Designing a minibinder against NIF3

The site on NGG1p interacting factor NIF3 poses a mixed chemical problem. Its helices present mostly small side chains, while the adjoining loops add aromatic rings, a glutamate and exposed backbone. A binder has to cover the apolar surface while finding partners for the polar groups it takes away from water.

Target sequence: MYSLVFYVPETHLEVVKDAVFAVGGGQIGDYEKCCWQTLGQGQFKPTANATPFIGEAGGDVESVDEYRVEMVLKSELKVQVVTALKSAHPYEEVAYHLISIET

Starting binder, 79 residues: MSREERLRRFYYQLRRLRREFRRLPLSSEDREAFMAAYYNAVYYFVRFMLEDSPDFERGFLAALRAARELLRELRRRQQ

This is the structural model for those sequences.
Amino acid sequence: MYSLVFYVPETHLEVVKDAVFAVGGGQIGDYEKCCWQTLGQGQFKPTANATPFIGEAGGDVESVDEYRVEMVLKSELKVQVVTALKSAHPYEEVAYHLISIET
Amino acid sequence: MSREERLRRFYYQLRRLRREFRRLPLSSEDREAFMAAYYNAVYYFVRFMLEDSPDFERGFLAALRAARELLRELRRRQQ
Repeated sequence: MYSLVFYVPETHLEVVKDAVFAVGGGQIGDYEKCCWQTLGQGQFKPTANATPFIGEAGGDVESVDEYRVEMVLKSELKVQVVTALKSAHPYEEVAYHLISIET
Repeated sequence: MSREERLRRFYYQLRRLRREFRRLPLSSEDREAFMAAYYNAVYYFVRFMLEDSPDFERGFLAALRAARELLRELRRRQQ
């Protein structure tokens, strides 16, 4: 099993969740579309080489409202789920991570 | 071409199209129109990833083509 965490702006929250759920992310027994989400604030400073969604290349630290979404997925679905996430996510560089877990 | 190679090619075609879109200074209306077309292509890509179906593959190729044509039109308006 993996725990997936990713960060997404509210404008794309549901479409990104839908893409990840469609390939089997967030399945727990007889339940599907299982996740936890928390509205918070992320920050970043684009380097001179960035093509940022928000702010300017080489600009100051930006602070944005975004959701932290957490769910579990079966290990065999890792490639499909990460591919779906990256396909649907608005950012070129998607902030996400996977942690191997036992349940 | 193997199914895995087609999926990888489709994935990179989506990423390239998204990258080209982000570089254009579009109005909110034009951004919404492109994103609707783009997410239609993502839908068929995800369905094709789950099921090796000619219908989903054809749906993806048609949706991708439509999104590309829309982006080409929007780019022309920037001239």

The binder faced the target with its first two helices, and each trial edited the best design so far. Nothing was measured in the lab: the structures and the outcomes alike came from a model.

1. The first edit was valine 42 to threonine, in the binder's second helix, where the valine lay against target Ser87. The result was a large predicted loss. The model could not place the variant reliably. Threonine keeps valine's shape but trades a methyl for a hydroxyl, which may have been costly to bury.

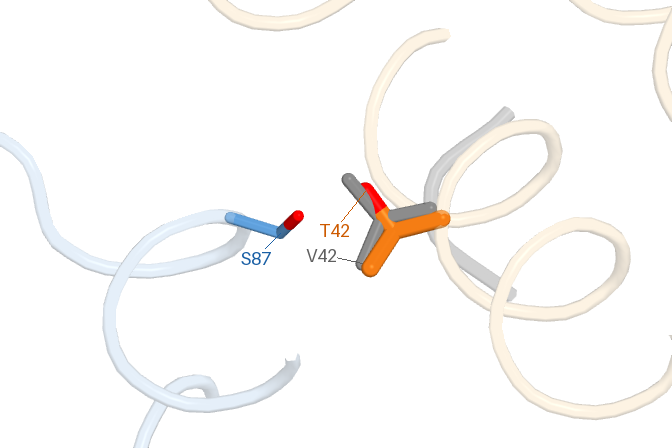
Valine 42 to threonine beside target Ser87, with the old side chain gray, the new one orange and target residues blue. Here and below, any dashes link polar atoms that lie close in one sampled model; the text follows the consensus of the predictions, so the two can differ.

2. Arginine 15 to glutamine altered a first-helix residue that had both a salt bridge and a backbone hydrogen bond with target Glu92. The variant was less likely to bind, by the model. Gln15 only grazed target Lys86 and Ser87, presumably lacking the reach and charge to hold the glutamate.

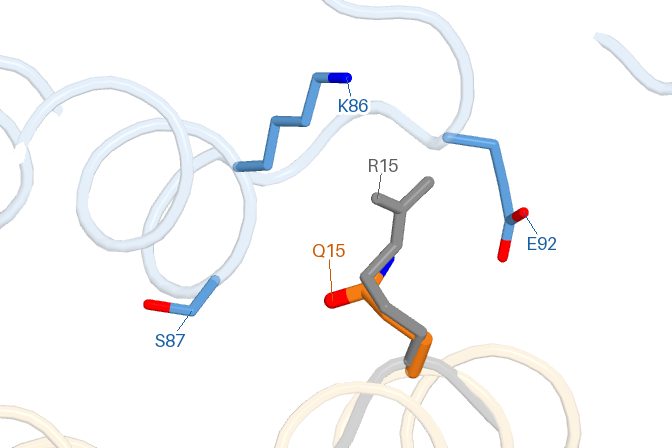
Arginine 15 to glutamine, with target Lys86, Ser87 and Glu92.

3. Arginine 18 to lysine was combined with phenylalanine 45 to valine. The arginine, in the first helix, had hydrogen-bonded to the backbone of target Ser87 and His89 and touched Pro90; the phenylalanine, in the second, had covered target Thr83. Together they gave a predicted loss. No dependable complex emerged, and either the altered donor or the missing ring could have been responsible.

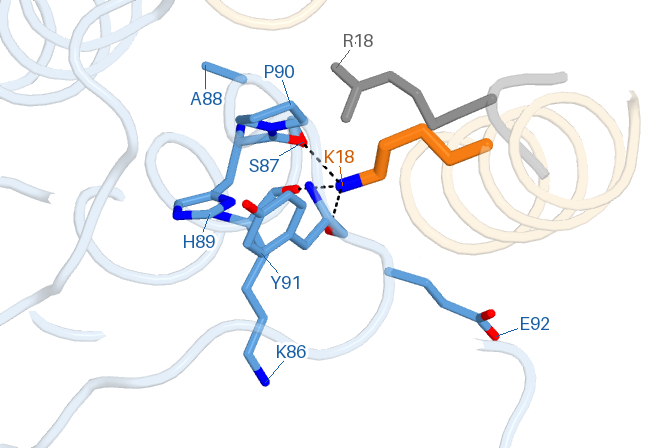
Arginine 18 to lysine, with the target stretch from Lys86 to Glu92.

4. Tyrosine 38 to arginine replaced a second-helix residue hydrogen-bonded to the backbone of target Ser87. Predicted binding fell, and the binder's placement became uncertain. Arginine can donate hydrogen bonds too, but its flexible chain may not present a donor as precisely as a rigid ring does.

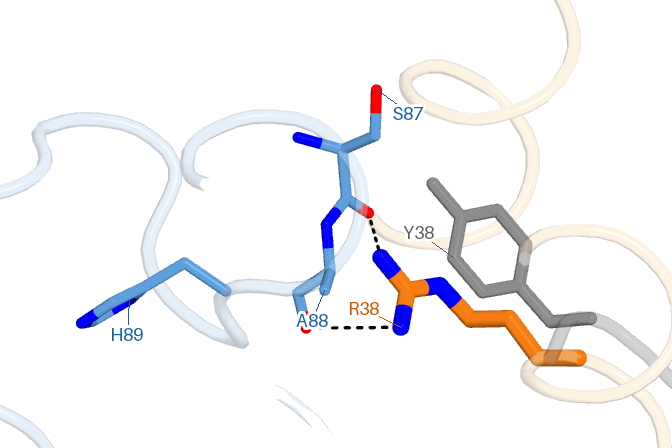
Tyrosine 38 to arginine, with target Ser87, Ala88 and His89.

5. Arginine 18 to glutamate reversed the charge of the residue bonded to the backbone of target Ser87 and His89. The predicted loss was large, with no trustworthy structure to inspect. Carbonyl oxygens at the end of a helix favor donors and positive charge, so a carboxylate was probably repelled.

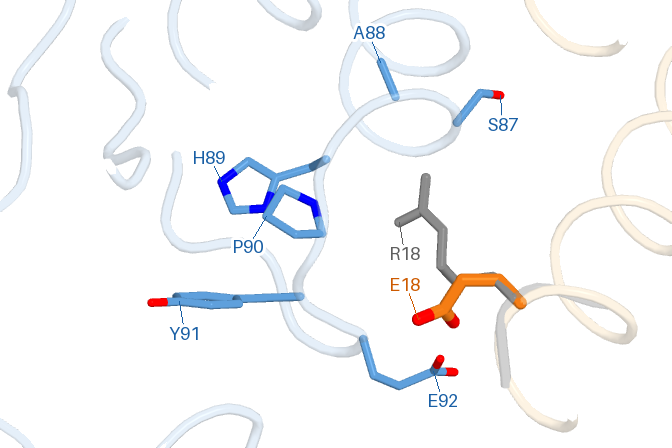
Arginine 18 to glutamate, laid onto the earlier design's pose, with target Ser87 through Glu92.

6. Tyrosine 11 to glutamine changed a first-helix residue resting against target Thr83 and Lys86. This design was far less likely to bind, by the model, which found no convincing arrangement for it. Glutamine likely could not replace the broad face that a ring offers to a threonine methyl and a lysine's hydrocarbon stem.

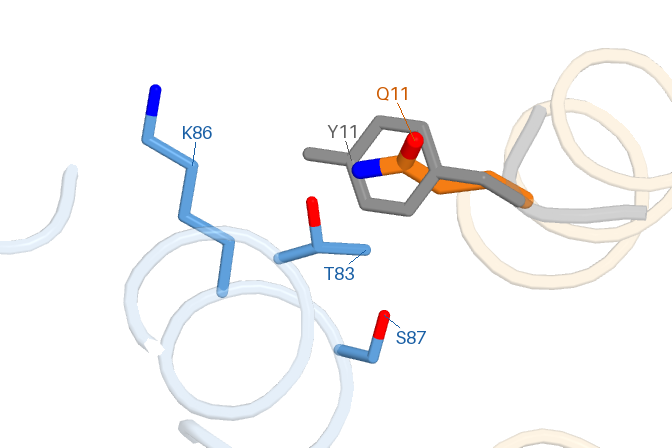
Tyrosine 11 to glutamine, with target Thr83, Lys86 and Ser87.

7. Arginine 18 to lysine was now paired with arginine 58 to glycine. Arg18 had bonded to the backbone of target Ser87 and His89, whereas Arg58, in the third helix, had no lasting contact with the target. The pair brought a predicted gain and became the best design so far. Lys18 hydrogen-bonded to the backbone of target Lys86, His89 and Tyr91, and Gly58 stayed clear of the interface. A compact ammonium group may suit that cluster of carbonyls, although neither edit was tested alone. The result also cast suspicion on the removal of binder Phe45 in trial 3.

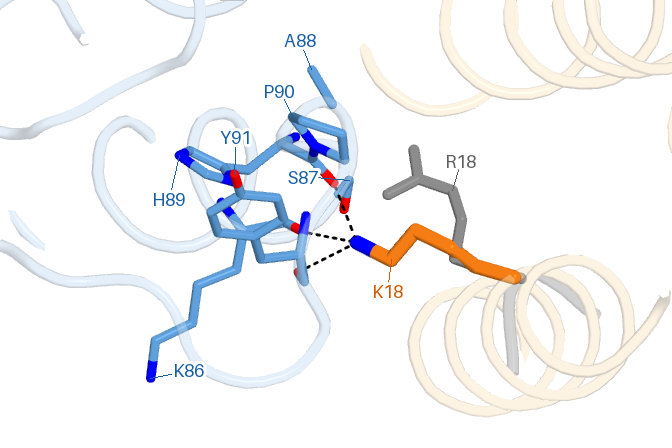
Arginine 18 to lysine, with the target stretch from Lys86 to Tyr91.

8. Tyrosine 11 to leucine put an aliphatic side chain where the ring had met target Thr83 and Lys86. A predicted loss followed. Leu11 touched target Lys86 and Ser87 but not Thr83. Binder Lys18 shifted too, gaining a backbone bond to target Ser87 and contact with His89 while losing its bond to Tyr91. Hydrophobicity alone was apparently not enough at position 11.

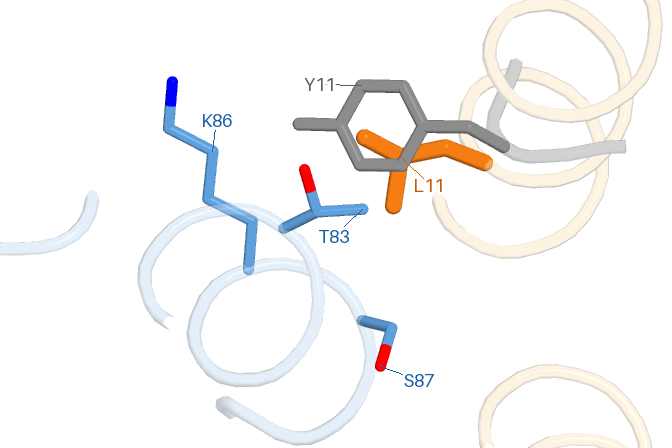
Tyrosine 11 to leucine, with target Thr83, Lys86 and Ser87.

9. Arginine 22 to valine shortened a first-helix residue that lay against target Phe53 and hydrogen-bonded to the backbone of Pro90. The variant was more likely to bind, by the model, and was carried forward. Val22 merely brushed target Thr51, Phe53 and Pro90, and binder Met49 lost touch with target Gln80. The contacts do not explain the gain.

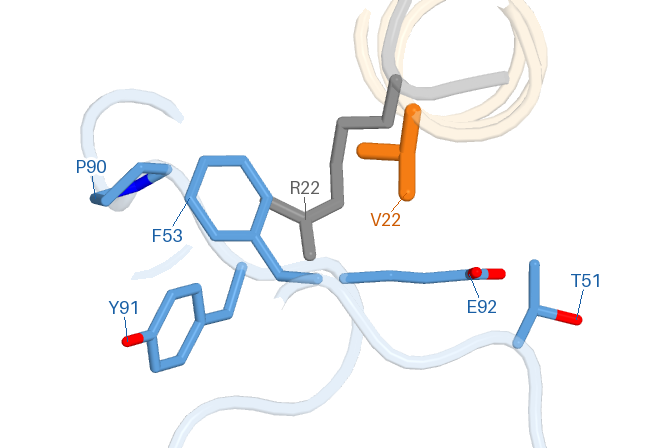
Arginine 22 to valine, with target Thr51, Phe53, Pro90, Tyr91 and Glu92.

10. Methionine 49 to leucine introduced a branch into a second-helix residue lying across target Thr83 and Ala84. It produced a predicted loss. Leu49 touched target Val23 and Thr83, and its backbone hydrogen-bonded to Gln80. Despite these new contacts, leucine may have fitted the helix surface less well than flexible methionine.

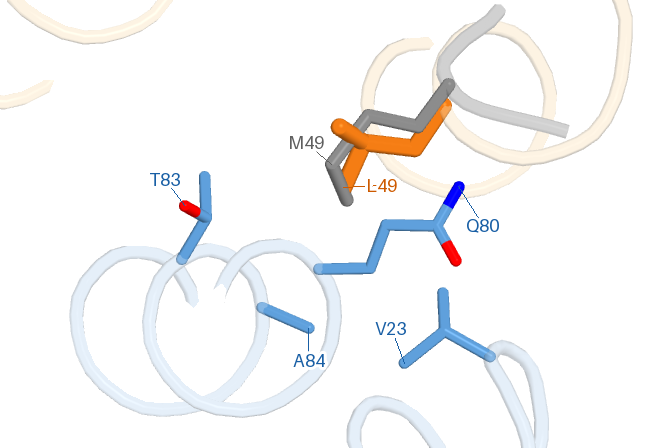
Methionine 49 to leucine, with target Val23, Gln80, Thr83 and Ala84.

11. Next door, leucine 50 to isoleucine moved the branch point of a side chain in contact with target Val23. There was a predicted gain, and this became the best design so far. Ile50 sat against target Ala22 instead. Since the two side chains are isomers, the benefit plausibly came from shape.

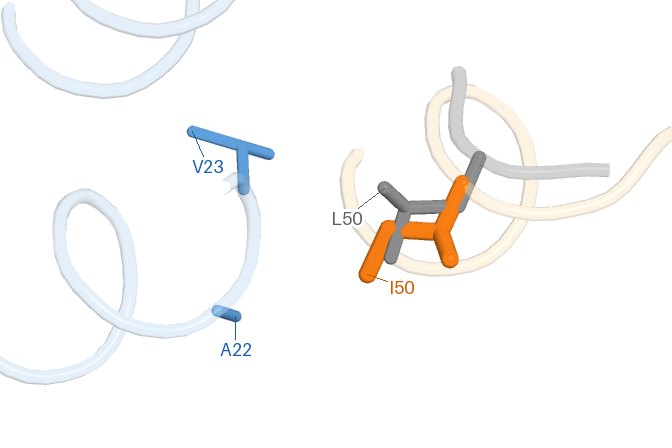
Leucine 50 to isoleucine, with target Ala22 and Val23.

12. Tyrosine 11 to leucine came together with valine 22 to arginine. The tyrosine had covered target Thr83 and Lys86, and the valine had just reached Pro90. The model predicted a large loss. Leu11 met target Lys86 and Ser87, and Arg22 lay against Phe53. Binder Lys18 lost its hold on target Tyr91, as did binder Val42 on Ala88. The disturbance seemed to spread, but this trial could not divide the blame.

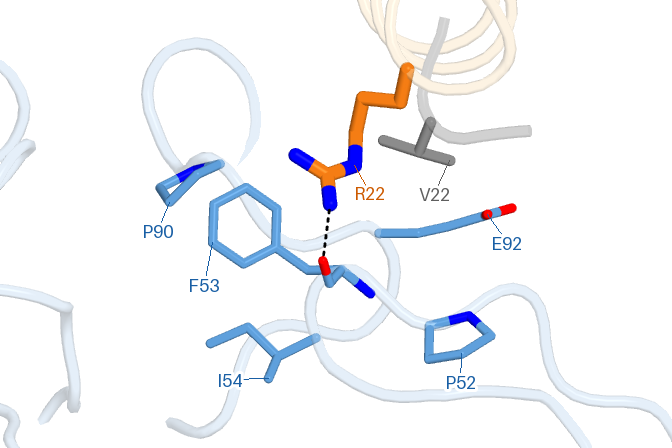
Valine 22 to arginine, with target Pro52, Phe53, Ile54, Pro90 and Glu92.

13. Methionine 49 to leucine was tried with Ile50 now beside it, the methionine still spanning target Thr83 and Ala84. The variant was less likely to bind, by the model. Leu49 kept both contacts and added target Val23 and a bond from its own backbone to Gln80, while binder Lys18 no longer leaned on target Tyr91. Losing Ala84 therefore could not be the general explanation; a subtler mismatch of shape seemed likelier.

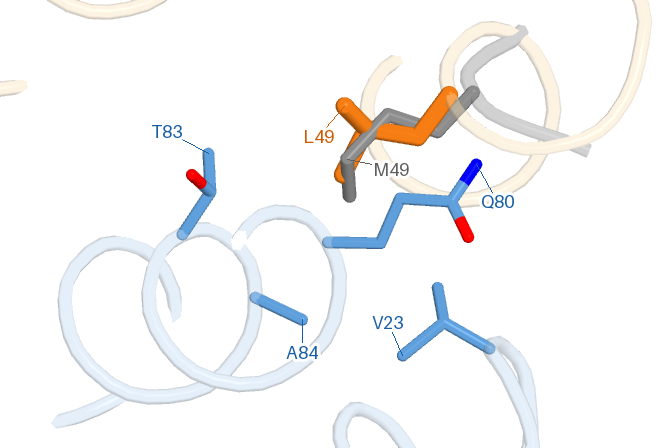
Methionine 49 to leucine beside binder Ile50, with target Val23, Gln80, Thr83 and Ala84.

14. Tyrosine 11 to leucine was made alone on the current design, taking the ring away from target Thr83 and Lys86. Predicted binding dropped sharply. Leu11 touched both residues as well as Ser87, but binder Arg15 came close to the like charge of target Lys86. The ring may have served as a spacer as well as a packing surface. This edit alone could have accounted for the loss in trial 12.

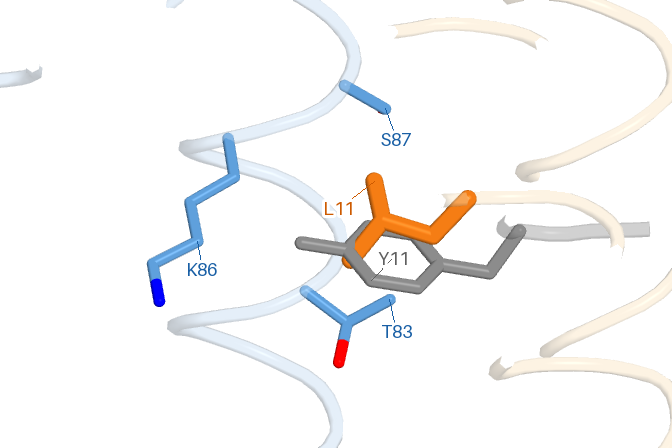
Tyrosine 11 to leucine, with target Thr83, Lys86 and Ser87.

15. Arginine 23 to alanine accompanied tyrosine 39 to valine. Arg23, in the first helix, formed a salt bridge with target Glu92. Tyr39, in the second, touched target His12, Val15 and Ala88 and hydrogen-bonded to the Ala88 backbone. The combination gave a large predicted loss and no reliable complex. Removing a charge pair and a ring that bridged separate target segments was probably too much, though their shares are unknown.

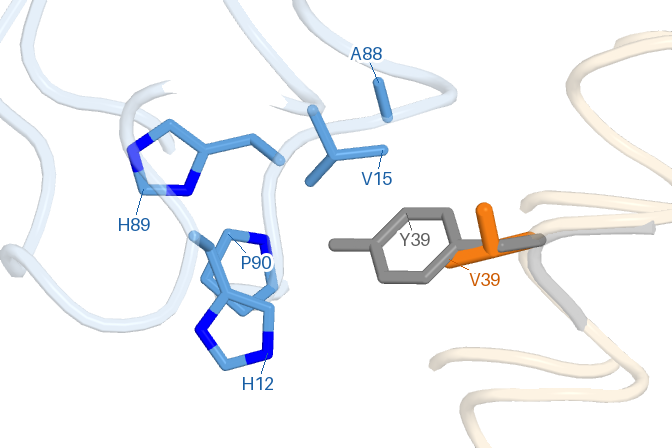
Tyrosine 39 to valine, laid onto the earlier design's pose, with target His12, Val15, Ala88, His89 and Pro90.

16. Valine 22 to alanine and valine 42 to alanine trimmed two side chains, the first skimming target Pro90 and the second seated against Ser87 and Ala88. The design was far less likely to bind, by the model, and its position was unresolved. Trial 1 makes position 42 the stronger suspect, perhaps through a gap left there, but neither edit was isolated.

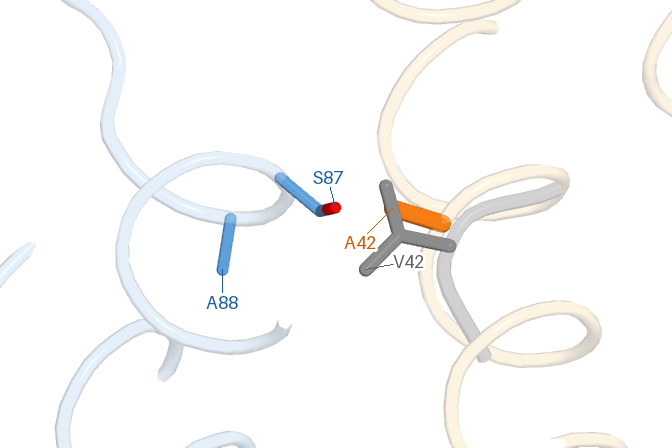
Valine 42 to alanine, with target Ser87 and Ala88.

17. Glutamine 78 to alanine changed a third-helix residue with no persistent target contact. The prediction was essentially unchanged, and the edit was not kept. Ala78 also stayed away from the target, presumably leaving the interface undisturbed.

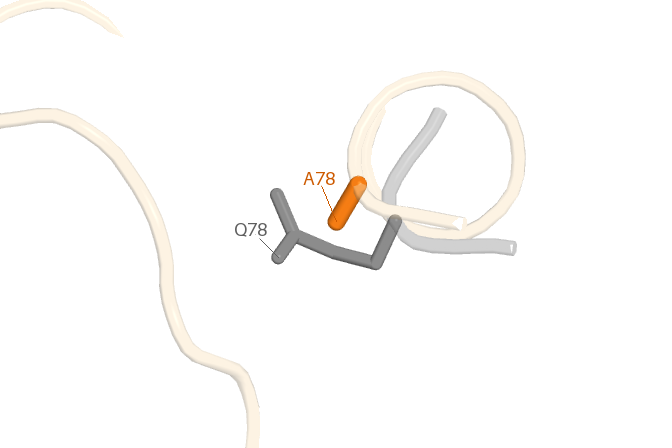
Glutamine 78 to alanine, with no target residue close enough to draw.

18. Alanine 36 to aspartate added a charge to the second helix, at a position that did not regularly meet the target. Predicted binding stayed about level, so alanine was retained. Asp36 found no steady partner on the target either, and its carboxylate probably remained in water.

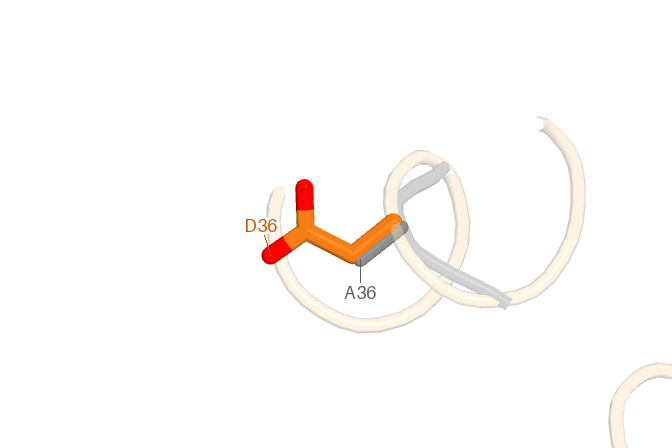
Alanine 36 to aspartate, with no target residue near enough to show.

19. Valine 22 to arginine was joined with methionine 49 to leucine, at positions that had grazed target Pro90 and covered Thr83 and Ala84, respectively. The outcome was a predicted loss. Arg22 gained a salt bridge to target Glu92 and a hydrogen bond to the Thr51 backbone, while Leu49 touched only Thr83. Binder Lys18 let go of target Tyr91, and binder Ile50 of Ala22. The new polar contacts apparently did not compensate, although Leu49 had already been unfavorable alone.

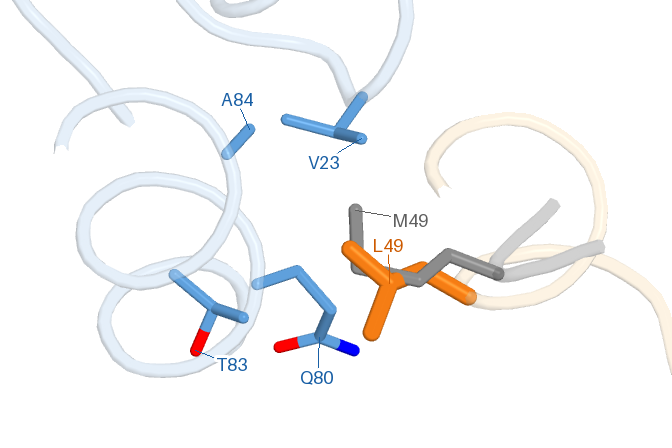
Methionine 49 to leucine, with target Val23, Gln80, Thr83 and Ala84.

The best design overall came from trial 11 and carried Lys18, Val22, Ile50 and Gly58. It was far more likely to bind than the starting design, by the model, and its interface was predicted with confidence.

Final sequence: MSREERLRRFYYQLRRLKREFVRLPLSSEDREAFMAAYYNAVYYFVRFMIEDSPDFEGGFLAALRAARELLRELRRRQQ

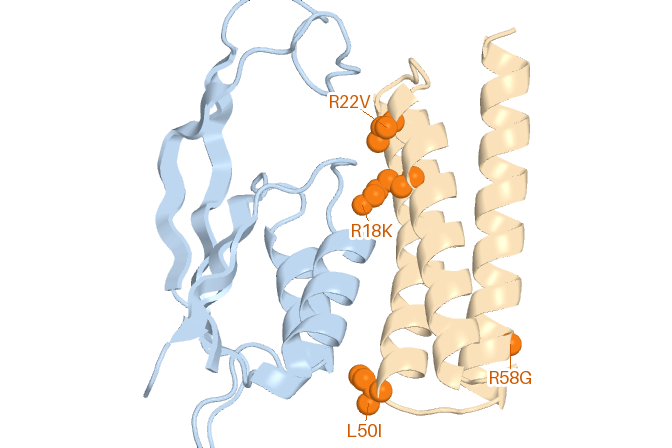
The final complex, with the target pale blue, the binder pale orange and side chains that differ from the start as orange spheres.

Along the target helix from Thr83 to Ala88, the predictions favored closely fitted apolar and aromatic side chains on the binder: tyrosine at 11, valine at 42 and methionine at 49, with isoleucine at 50 reaching target Ala22. Binder Phe45 and Tyr39 also carried this surface, although both were changed only alongside other edits.

Where that helix runs into the loop, the predictions favored hydrogen-bond donors for the target backbone. These were binder Tyr38 for Ser87, Arg15 for Glu92, and a cation at 18, where lysine reached Lys86, His89 and Tyr91. Binder Arg19 and Arg23 also met target Glu92, the latter through a salt bridge, while position 22 did better with valine than with arginine.

The predictions argued against an acid at binder position 18, a hydroxyl at 42, glutamine at 15, arginine at 38, leucine at 49, and glutamine or leucine in place of the ring at 11. Edits off the interface at 36 and 78 made little difference, and extra contacts did not by themselves make a design more likely to bind, by the model.